# Designing an antibody Fv against ribosomal protein bL21

The target is bL21, a protein of the large subunit of the bacterial ribosome.

Target sequence: MYAVIKTGGKQYRVQEGDTLRVEKLDGNVGDEITISEVLMIGGETPKVGLPFVESASVVARIVEHGRGRKVISFKKRPRGWKKIRGHRQPYTALKIEKIVG

The site combines strand residues (Tyr2, Val4, Gln11, Arg13, Leu39 and Met40) with a loop running from Thr45 to Ser55. The binder is an antibody Fv, numbered sequentially along each chain.

Starting design: VH: DVQLQESGPSLVKPSQTLSLTCSVTGDSIEDGFWSWIRKFPGNRLEYMGFVYDEDMTDYNPSLKSRISITRDTSKNQYYLDLNSVTTEDTATYYCANLQTGYWGQGTLVTVSA VL: DIVLTQSPATLSVTPGNSVSLSCRASQSVSSYLHWYQQKSHESPRLLIKYASKLESGIPSRFSGSGSGTDFTLSINSVETEDFGMYFCQQQQKSPFTFGGGTKLEIK

Backbone model:
Amino acid sequence: MYAVIKTGGKQYRVQEGDTLRVEKLDGNVGDEITISEVLMIGGETPKVGLPFVESASVVARIVEHGRGRKVISFKKRPRGWKKIRGHRQPYTALKIEKIVG
Amino acid sequence: DVQLQESGPSLVKPSQTLSLTCSVTGDSIEDGFWSWIRKFPGNRLEYMGFVYDEDMTDYNPSLKSRISITRDTSKNQYYLDLNSVTTEDTATYYCANLQTGYWGQGTLVTVSA
Amino acid sequence: DIVLTQSPATLSVTPGNSVSLSCRASQSVSSYLHWYQQKSHESPRLLIKYASKLESGIPSRFSGSGSGTDFTLSINSVETEDFGMYFCQQQQKSPFTFGGGTKLEIK
């Protein structure tokens, strides 16, 4: 059984036991969270929401907060050079513990 | 602002493959459950299947191995291929997004010798 | 497959009167039952989602009720623009299925 969830404006295909990086969420490492924006529950006979499968949720645990790849921004300054500025995207790593469908 | 438009032949001979295109504007097909639904004479609607990506498709068991639904994200299009058609496949074919309830206008396909 | 049975097949009504259309499912679909309207030569138009939630832009004279296996679409004070076909639909369990439709026509 798998699901398609939405968090932080992005969609993710997940199964129980998966670990995935999502847009940064509030909470502490070890906290349990529930994601209610479930677009689809898959398997042999899928269910599809309009837009969300309202009875469904995904239970996950925060396992890490971190920063991902370096994102380089390019800015024009009033005087002198165009400046290259590094920035790493914040993320939260989630362990998918249960899909409730 | 999301629009779906079906295109393809209006006449197909028995035993051939029916191939249709759905062109989507106003949204990207990279996300969503993009489906084909057909309406037979007599107003009966039949869900045919959906595509989400190459590894996530769903097909009506009544169509079994005759059906393929695929997509091309670079063209923002998705496709229906229905093999080995018979006159019983004569219907109006709709593309539709199952998460929004938006449908195309439909295209009539007649299967006749 | 979940069979959706709509009744009546045809419903004749004088504009201004109210009507109810029935949809019955062969097994429970909880509240995951949607209603569409389709007029001649048009695409289906979503009216009600999840049995009772009115879609944006749909007139408030439309309403829906029910859960499990028995569902009703109600039209209060039918207008001439409301004549056409009405379908119920479920996407709780693939293959997704539609009712046979109710034709709403002028009496």
């Amino acid at each position: 059984m798998y699901a398609v969830i939405k968090t932080g404006g992005k969609q993710y295909r997940v199964q129980e036991g998966d670990t995935l990086r999502v847009e940064k969420l509030d909470g502490n490492v070890g906290d349990e969270i529930t994601i209610s924006e479930v677009l689809m529950i898959g398997g042999e006979t899928p269910k599809v929401g309009l837009p969300f499968v309202e009875s469904a949720s995904v239970v996950a645990r925060i396992v890490e907060h971190g920063r991902g790849r370096k994102v380089i921004s390019f800015k024009k300054r009033p005087r002198g050079w165009k400046k290259i500025r590094g920035h790493r995207q914040p993320y939260t790593a989630l362990k998918i513990e249960k899909i409730v469908g | 602002d999301v629009q779906l438009q079906e295109s393809g032949p209006s006449l197909v001979k028995p035993s051939q493959t029916l191939s249709l295109t759905c062109s989507v504007t106003g949204d990207s097909i990279e996300d969503g459950f993009w489906s084909w639904i057909r309406k037979f004479p007599g107003n009966r609607l039949e869900y045919m299947g959906f595509v989400y990506d190459e590894d996530m498709t769903d097909y009506n068991p009544s169509l079994k191995s005759r059906i393929s639904i695929t997509r091309d994200t670079s063209k923002n299009q998705y496709y229906l291929d229905l093999n080995s058609v018979t006159t019983e496949d004569t219907a109006t074919y709709y593309c539709a997004n199952l998460q929004t309830g938006y449908w195309g206008q439909g295209t009539l396909v007649t299967v006749s010798a | 497959d979940i069979v959706l049975t709509q009744s009546p097949a045809t419903l004749s009504v004088t504009p201004g009167n109210s009507v109810s259309l029935s949809c019955r499912a062969s097994q429970s679909v909880s509240s995951y039952l949607h209603w569409y309207q389709q007029k001649s030569h048009e695409s289906p138009r979503l009216l009600i989602k999840y049995a009772s939630k009115l879609e944006s832009g749909i007139p408030s004279r439309f309403s829906g009720s029910g859960s499990g296996t028995d569902f009703t679409l109600s039209i209060n004070s039918v207008e001439t623009e409301d004549f056409g076909m009405y379908f119920c639909q479920q996407q709780q369990k693939s293959p997704f299925t539609f009712g046979g439709g109710t034709k709403l026509e002028i009496k």

Every structure and binding effect described here is computed, not measured. Each round alters the working design, meaning the best one so far, and is compared with it.

## Round 1: light-chain K49Y

Light-chain Lys49, a framework residue, rests against the target's Leu50. Replacing it with tyrosine is predicted to impair binding severely, and the change is dropped. The variant has no reliable pose, so any explanation is tentative, but a rigid ring may not fit where a flexible chain does.

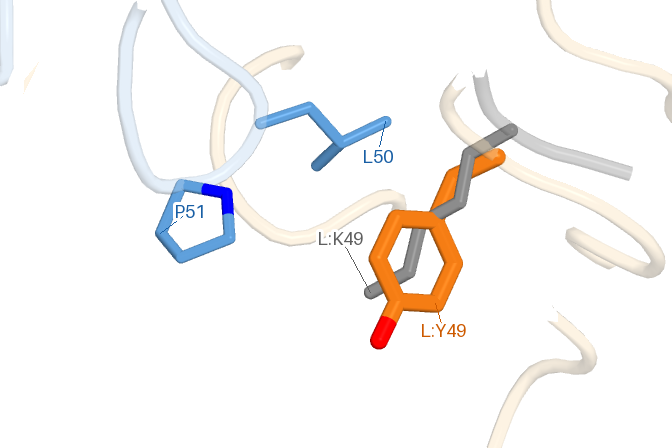
Light-chain K49Y is shown near the target's Leu50 and Pro51, with the old side chain gray, the new one orange and target residues blue. In every panel, a dashed line is a polar contact in that particular model; the text counts only contacts that most of the models share.

## Round 2: heavy-chain D53T with light-chain H34S/S94T

Heavy-chain Asp53 grazes the target's Arg13. Light-chain His34 contacts Leu50, while Ser94 contacts Thr45 and makes a backbone-to-backbone hydrogen bond with Pro46. Together the changes are predicted to destabilize the complex greatly, and none is kept. No dependable structure emerges. Shrinking His34 may leave Leu50 poorly covered, though the three effects cannot be separated.

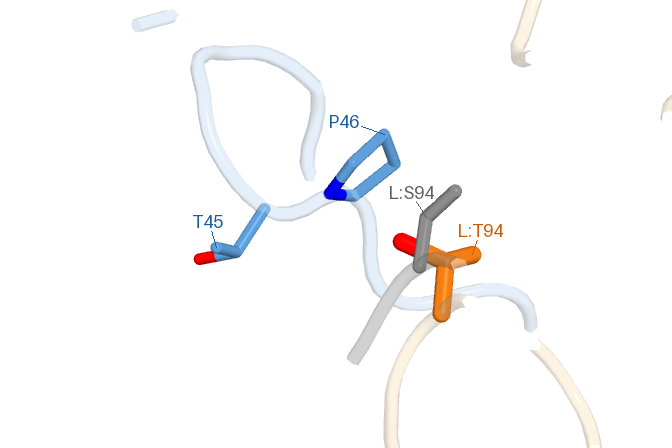
Light-chain S94T is shown with the target's Thr45 and Pro46.

## Round 3: heavy-chain D58K/L98D/G101W

Asp58 in CDR-H2 lies against the target's Pro46. In CDR-H3, Leu98 skims Val48, Gly49 and Leu50, and Gly101 skims Leu50. This set is predicted to impair binding sharply and is discarded. The variant cannot be placed with confidence. A charge reversal, a carboxylate beside nonpolar residues and a tryptophan in glycine's space are all plausible liabilities.

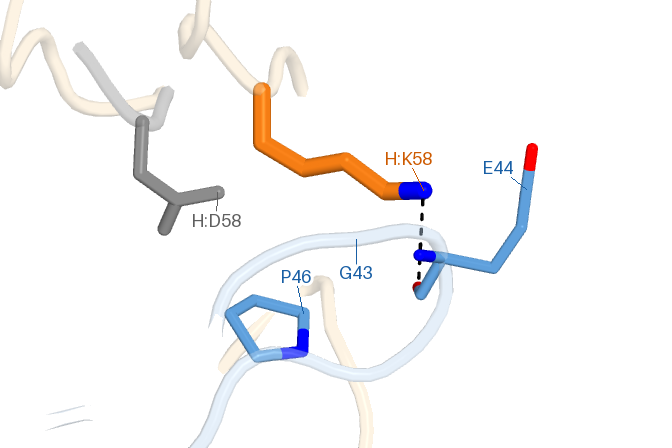
Heavy-chain D58K is shown with the target's Gly43, Glu44 and Pro46.

## Round 4: heavy-chain Y52Q with light-chain K49F/K93Q

Heavy-chain Tyr52 touches the target's Val4 and hydrogen-bonds to Gln11. Light-chain Lys49 and Lys93 meet Leu50 and Thr45, respectively. The combination is predicted to destabilize the complex severely, so the working design stands. No trustworthy pose results. A ring at light-chain 49 echoes round 1, but losing Tyr52 could matter as much.

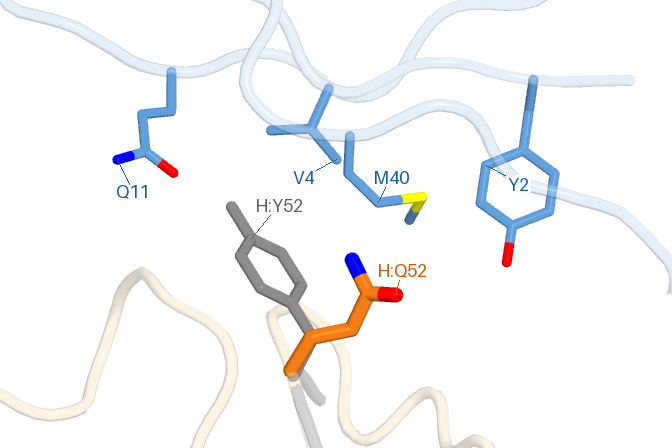
Heavy-chain Y52Q, laid onto the earlier design's pose, is shown with the target's Tyr2, Val4, Gln11 and Met40.

## Round 5: light-chain H34L

His34 in CDR-L1 is one of several light-chain residues surrounding the target's Leu50. Leucine here is predicted to impair binding greatly and is rejected. Without a credible pose, contacts cannot explain the result. Histidine's flat shape or polar nitrogens may be needed, which would also fit the serine variant of round 2.

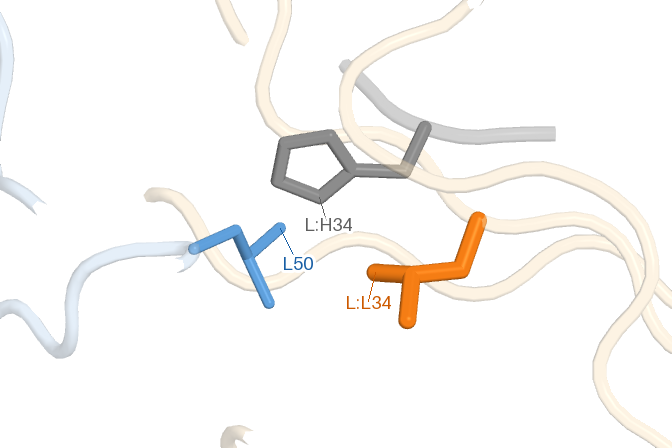
Light-chain H34L is shown with the target's Leu50.

## Round 6: heavy-chain F33I/T100W with light-chain Y50F

Heavy-chain Phe33 covers the target's Val4, Met40 and Val48, while Thr100 brushes Leu50. Light-chain Tyr50 contacts Leu50 and Glu54 and hydrogen-bonds to the backbone of Leu50 and Phe52. The three changes are predicted to destabilize the complex and are set aside.

Ile33 no longer reaches Val4, Trp100 meets Pro51, and light-chain Phe50, lacking a hydroxyl, keeps its packing but loses both hydrogen bonds. Heavy-chain Tyr52 also loses its bond to Gln11, and light-chain Gln91 its backbone pairing with Val48. These losses seem to outweigh the contacts gained.

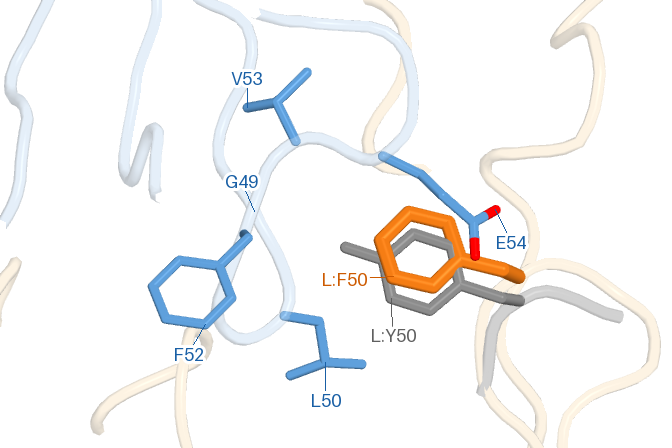
Light-chain Y50F is shown with the target's Gly49, Leu50, Phe52, Val53 and Glu54.

## Round 7: heavy-chain Q99F

Gln99 in CDR-H3 makes only glancing contact with the target's Leu39 and the stretch from Val48 to Pro51. With phenylalanine, the complex is predicted to be strongly destabilized, and the change is not kept. The model finds no convincing arrangement. The ring may be too large for this space, and it cannot hydrogen-bond to the nearby backbone.

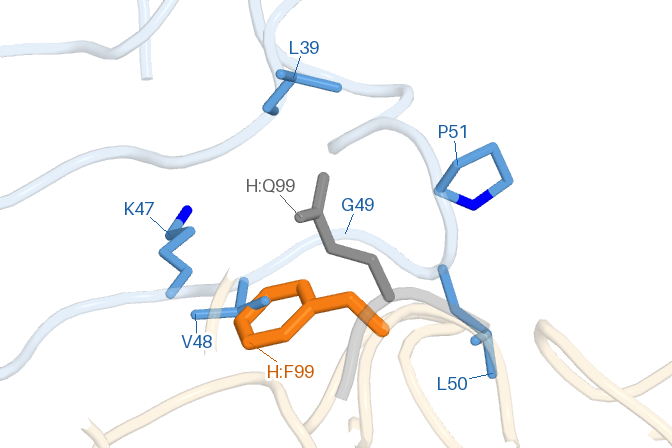
Heavy-chain Q99F, laid onto the earlier design's pose, is shown with the target's Leu39 and Lys47 through Pro51.

## Round 8: light-chain Q92Y

Gln92 in CDR-L3 lies against the target's Lys47. Tyrosine is predicted to improve binding and enters the working design. It keeps that contact, while light-chain Tyr32 now also meets Lys47 and Ser94 adds packing against Pro46. A ring offers a broad face to lysine's long side chain and may help seat the neighboring residues.

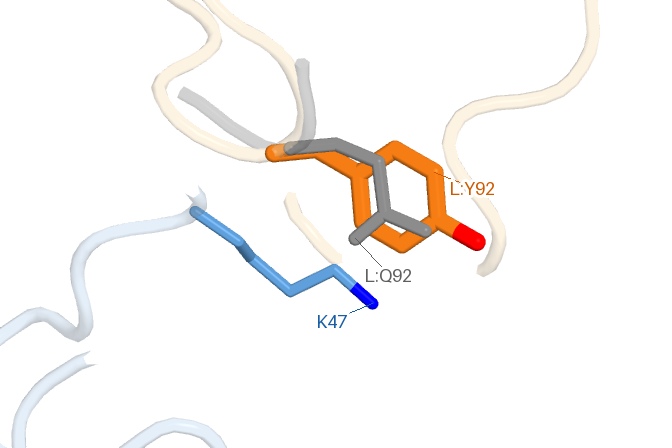
Light-chain Q92Y is shown with the target's Lys47.

## Round 9: heavy-chain F50D

In the working design, Phe50 of CDR-H2 contacts the target's Val48. Aspartate is predicted to impair binding drastically, so phenylalanine stays. The variant's placement is uncertain. The change probably removes a nonpolar surface and leaves a charge where water cannot easily reach it.

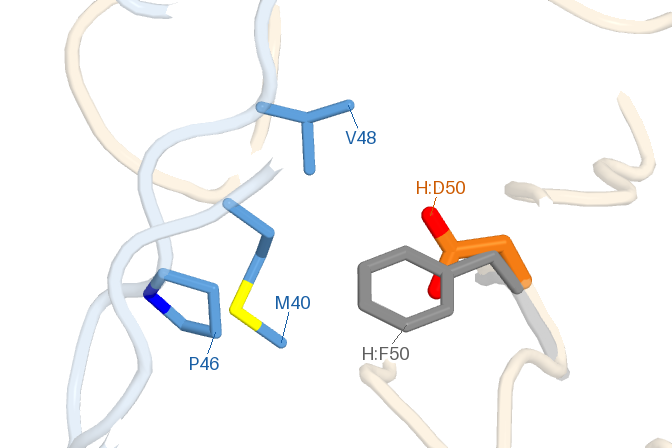
Heavy-chain F50D, laid onto the earlier design's pose, is shown with the target's Met40, Pro46 and Val48.

## Round 10: heavy-chain Q99N

Heavy-chain Gln99 now sits loosely beside the target's Gln11, Leu39, Gly49, Leu50 and Pro51. Asparagine, one carbon shorter, is predicted to stabilize the complex and is carried forward.

Asn99 touches Leu39 and hydrogen-bonds to the backbone of Gly49 and Pro51. Heavy-chain Gly32 gains a backbone bond to Gln11, and Leu98 contacts Val48 as Phe50 loses it. The shorter amide apparently matches the loop's backbone better than glutamine does, offering bonds that the phenylalanine of round 7 could not.

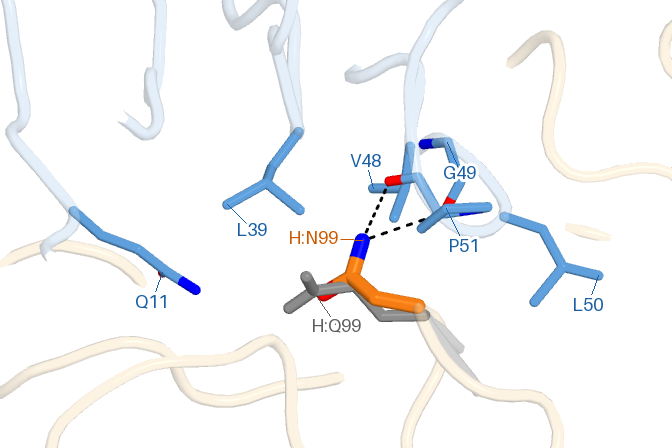
Heavy-chain Q99N is shown with the target's Gln11, Leu39 and Val48 through Pro51.

## Round 11: light-chain Q91S/S94A/F96L

All three positions lie in CDR-L3. Gln91 hydrogen-bonds to the backbone of the target's Val48, Ser94 contacts Thr45 and pairs with the Pro46 backbone, and Phe96 covers Pro46 and Val48. The smaller replacements are predicted to impair binding severely and are discarded.

Ser91 and Ala94 retain only faint contacts, Leu96 has no consistent partner, and light-chain Lys93 loses Thr45. CDR-L3 seems to release the target loop, although no single change can be blamed.

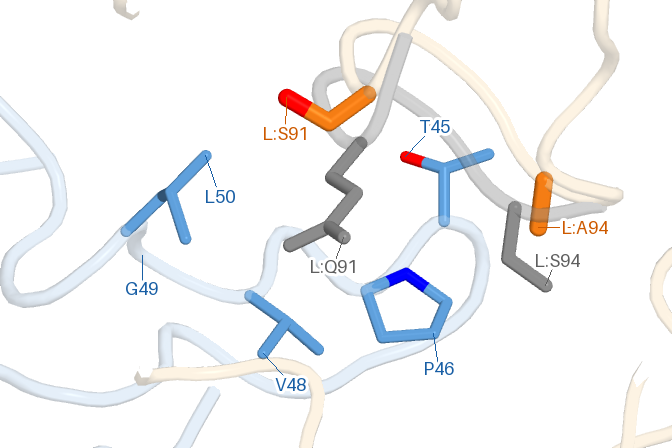
Light-chain Q91S/S94A is shown with the target's Thr45, Pro46, Val48, Gly49 and Leu50.

## Round 12: heavy-chain L98W with light-chain Y32I/K49P

Heavy-chain Leu98 touches the target's Val48, and light-chain Lys49 touches Leu50. Light-chain Tyr32 contacts Lys47 and Val53 and hydrogen-bonds to Glu54 and Ser55. A large destabilization of the complex is predicted, and the set is dropped.

Trp98 and Pro49 keep their partners, but Ile32 makes no lasting contact, and the backbone pairing of light-chain Gln91 with Val48 disappears. Losing tyrosine's reach and hydroxyl is a likely cost, though proline may also strain the framework.

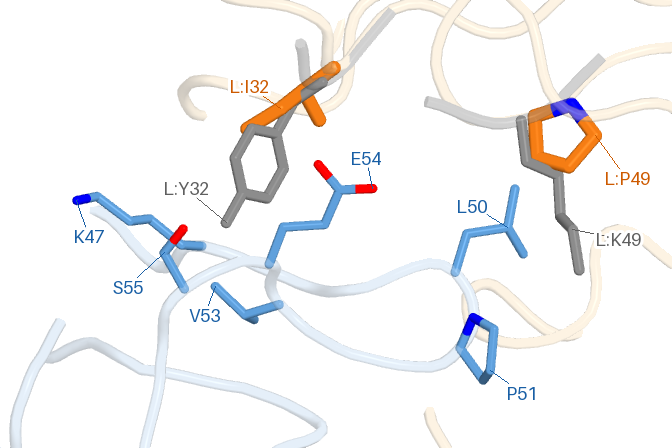
Light-chain Y32I/K49P is shown with the target's Lys47, Leu50, Pro51, Val53, Glu54 and Ser55.

## Round 13: heavy-chain T100V

Thr100 in CDR-H3 only brushes the target's Leu50. Valine, which swaps its hydroxyl for a methyl, is predicted to impair binding and is not adopted. The contact with Leu50 stays marginal. Heavy-chain Asn99 gains a bond to the Leu39 backbone, but Phe33 and Leu98 both lose Val48. Threonine may help shape CDR-H3, a role the tryptophan of round 6 might also have disturbed.

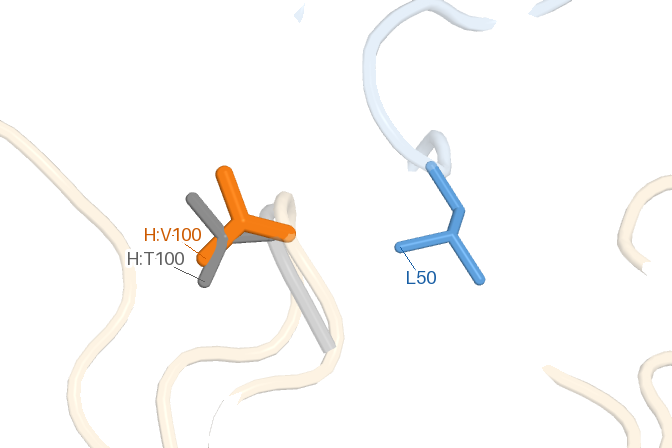
Heavy-chain T100V is shown with the target's Leu50.

## Round 14: light-chain Q91F

Light-chain Gln91 bonds to the backbone of the target's Val48 through both its own backbone and its side chain. Phenylalanine is predicted to destabilize the complex greatly, so glutamine remains.

Phe91 reaches Leu50 but forms neither bond. Light-chain Ser94 also loses Thr45 and its pairing with Pro46, and heavy-chain Asn99 loses its bond to Pro51. Glutamine's length and amide probably hold the loop in register, which the serine of round 11 also appears unable to do.

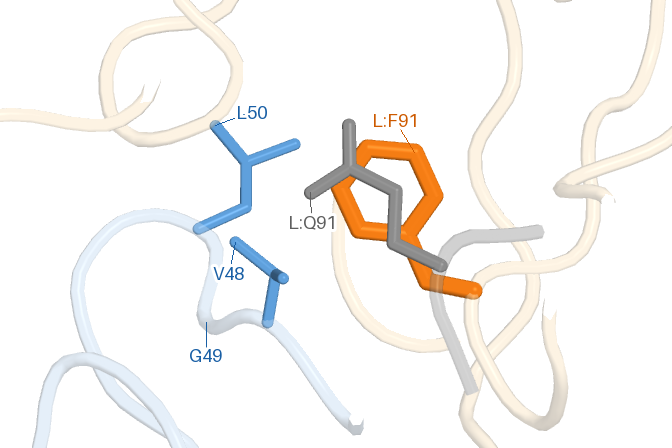
Light-chain Q91F is shown with the target's Val48, Gly49 and Leu50.

## Round 15: heavy-chain D31G/M56I with light-chain S94A

Heavy-chain Asp31 lies against the target's Gln11, and Met56 spans Tyr2, Val4, Arg13 and Met40. Light-chain Ser94 contacts Thr45 and Pro46, pairing with the latter's backbone. Together these changes are predicted to improve binding, and all three join the working design.

Gly31 takes over the backbone bond to Gln11 from Gly32, and Ile56 retains only Tyr2 and Arg13. Heavy-chain Phe50 regains Val48, while Asn99 loses Leu39. Ala94 preserves serine's contacts, which suggests that the hydroxyl is dispensable and that the other changes drove the loss in round 11. The contacts do not clearly explain the gain or assign it to one change.

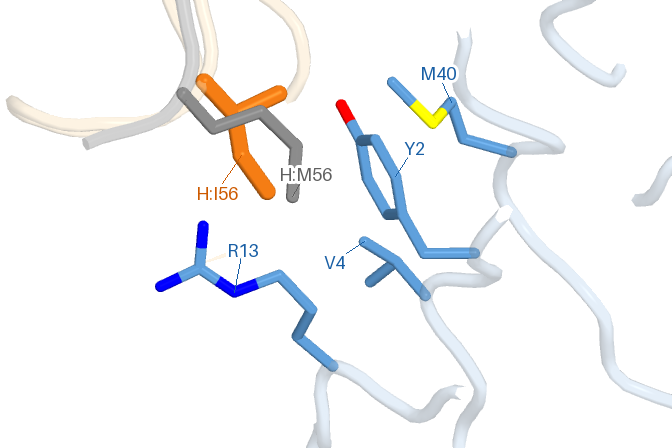
Heavy-chain M56I is shown with the target's Tyr2, Val4, Arg13 and Met40.

## Round 16: light-chain Y92H

Light-chain Tyr92 rests against the target's Lys47. Histidine is predicted to leave binding essentially unchanged, and the working design keeps tyrosine. His92 only grazes Pro46 and Lys47, and light-chain Tyr32 loses its bond to the Glu54 backbone. Either ring seems acceptable, so close packing against Lys47 may not be the whole explanation for round 8.

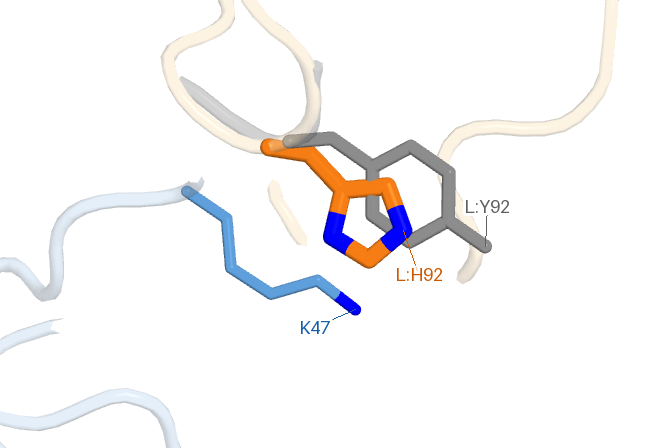
Light-chain Y92H is shown with the target's Lys47.

## The final design

The best design carries heavy-chain D31G/M56I/Q99N and light-chain Q92Y/S94A. It is predicted to bind far better than the starting design, with a confidently modelled interface.

Final design: VH: DVQLQESGPSLVKPSQTLSLTCSVTGDSIEGGFWSWIRKFPGNRLEYMGFVYDEDITDYNPSLKSRISITRDTSKNQYYLDLNSVTTEDTATYYCANLNTGYWGQGTLVTVSA VL: DIVLTQSPATLSVTPGNSVSLSCRASQSVSSYLHWYQQKSHESPRLLIKYASKLESGIPSRFSGSGSGTDFTLSINSVETEDFGMYFCQQQYKAPFTFGGGTKLEIK

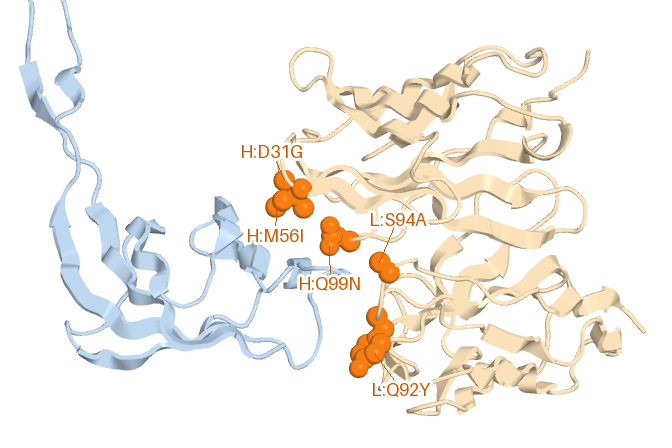
The whole final complex is shown with the target pale blue, the binder pale orange and the side chains that differ from the start as orange spheres.

## What this target wants from a binder

The predictions favor hydrogen bonds to the backbone of the target's loop. Light-chain Gln91 bonds to Val48, a small residue at light-chain 94 pairs with Pro46, and heavy-chain Asn99 reaches Gly49 and Pro51. Light-chain Tyr50 and Tyr32 continue the pattern at Leu50, Phe52 and Glu54.

Aromatic side chains cover the target's nonpolar patch of Val4, Met40, Pro46 and Val48. They come from heavy-chain Phe33, Phe50 and Tyr52 and light-chain Phe96, though only Phe50 is tested alone. Around Leu50, the predictions favor keeping light-chain His34 and Lys49. At the edges, they favor tyrosine or histidine at light-chain 92 and heavy-chain Gly31 and Ile56 as part of a set, while light-chain Lys53 keeps its salt bridge to Glu54.

The predictions argue against phenylalanine at light-chain 91 or heavy-chain 99, a ring at light-chain 49, and aspartate at heavy-chain 50. They also disfavor trading light-chain His34 or heavy-chain Thr100 for a purely nonpolar residue, even though both sit beside the target's Leu50.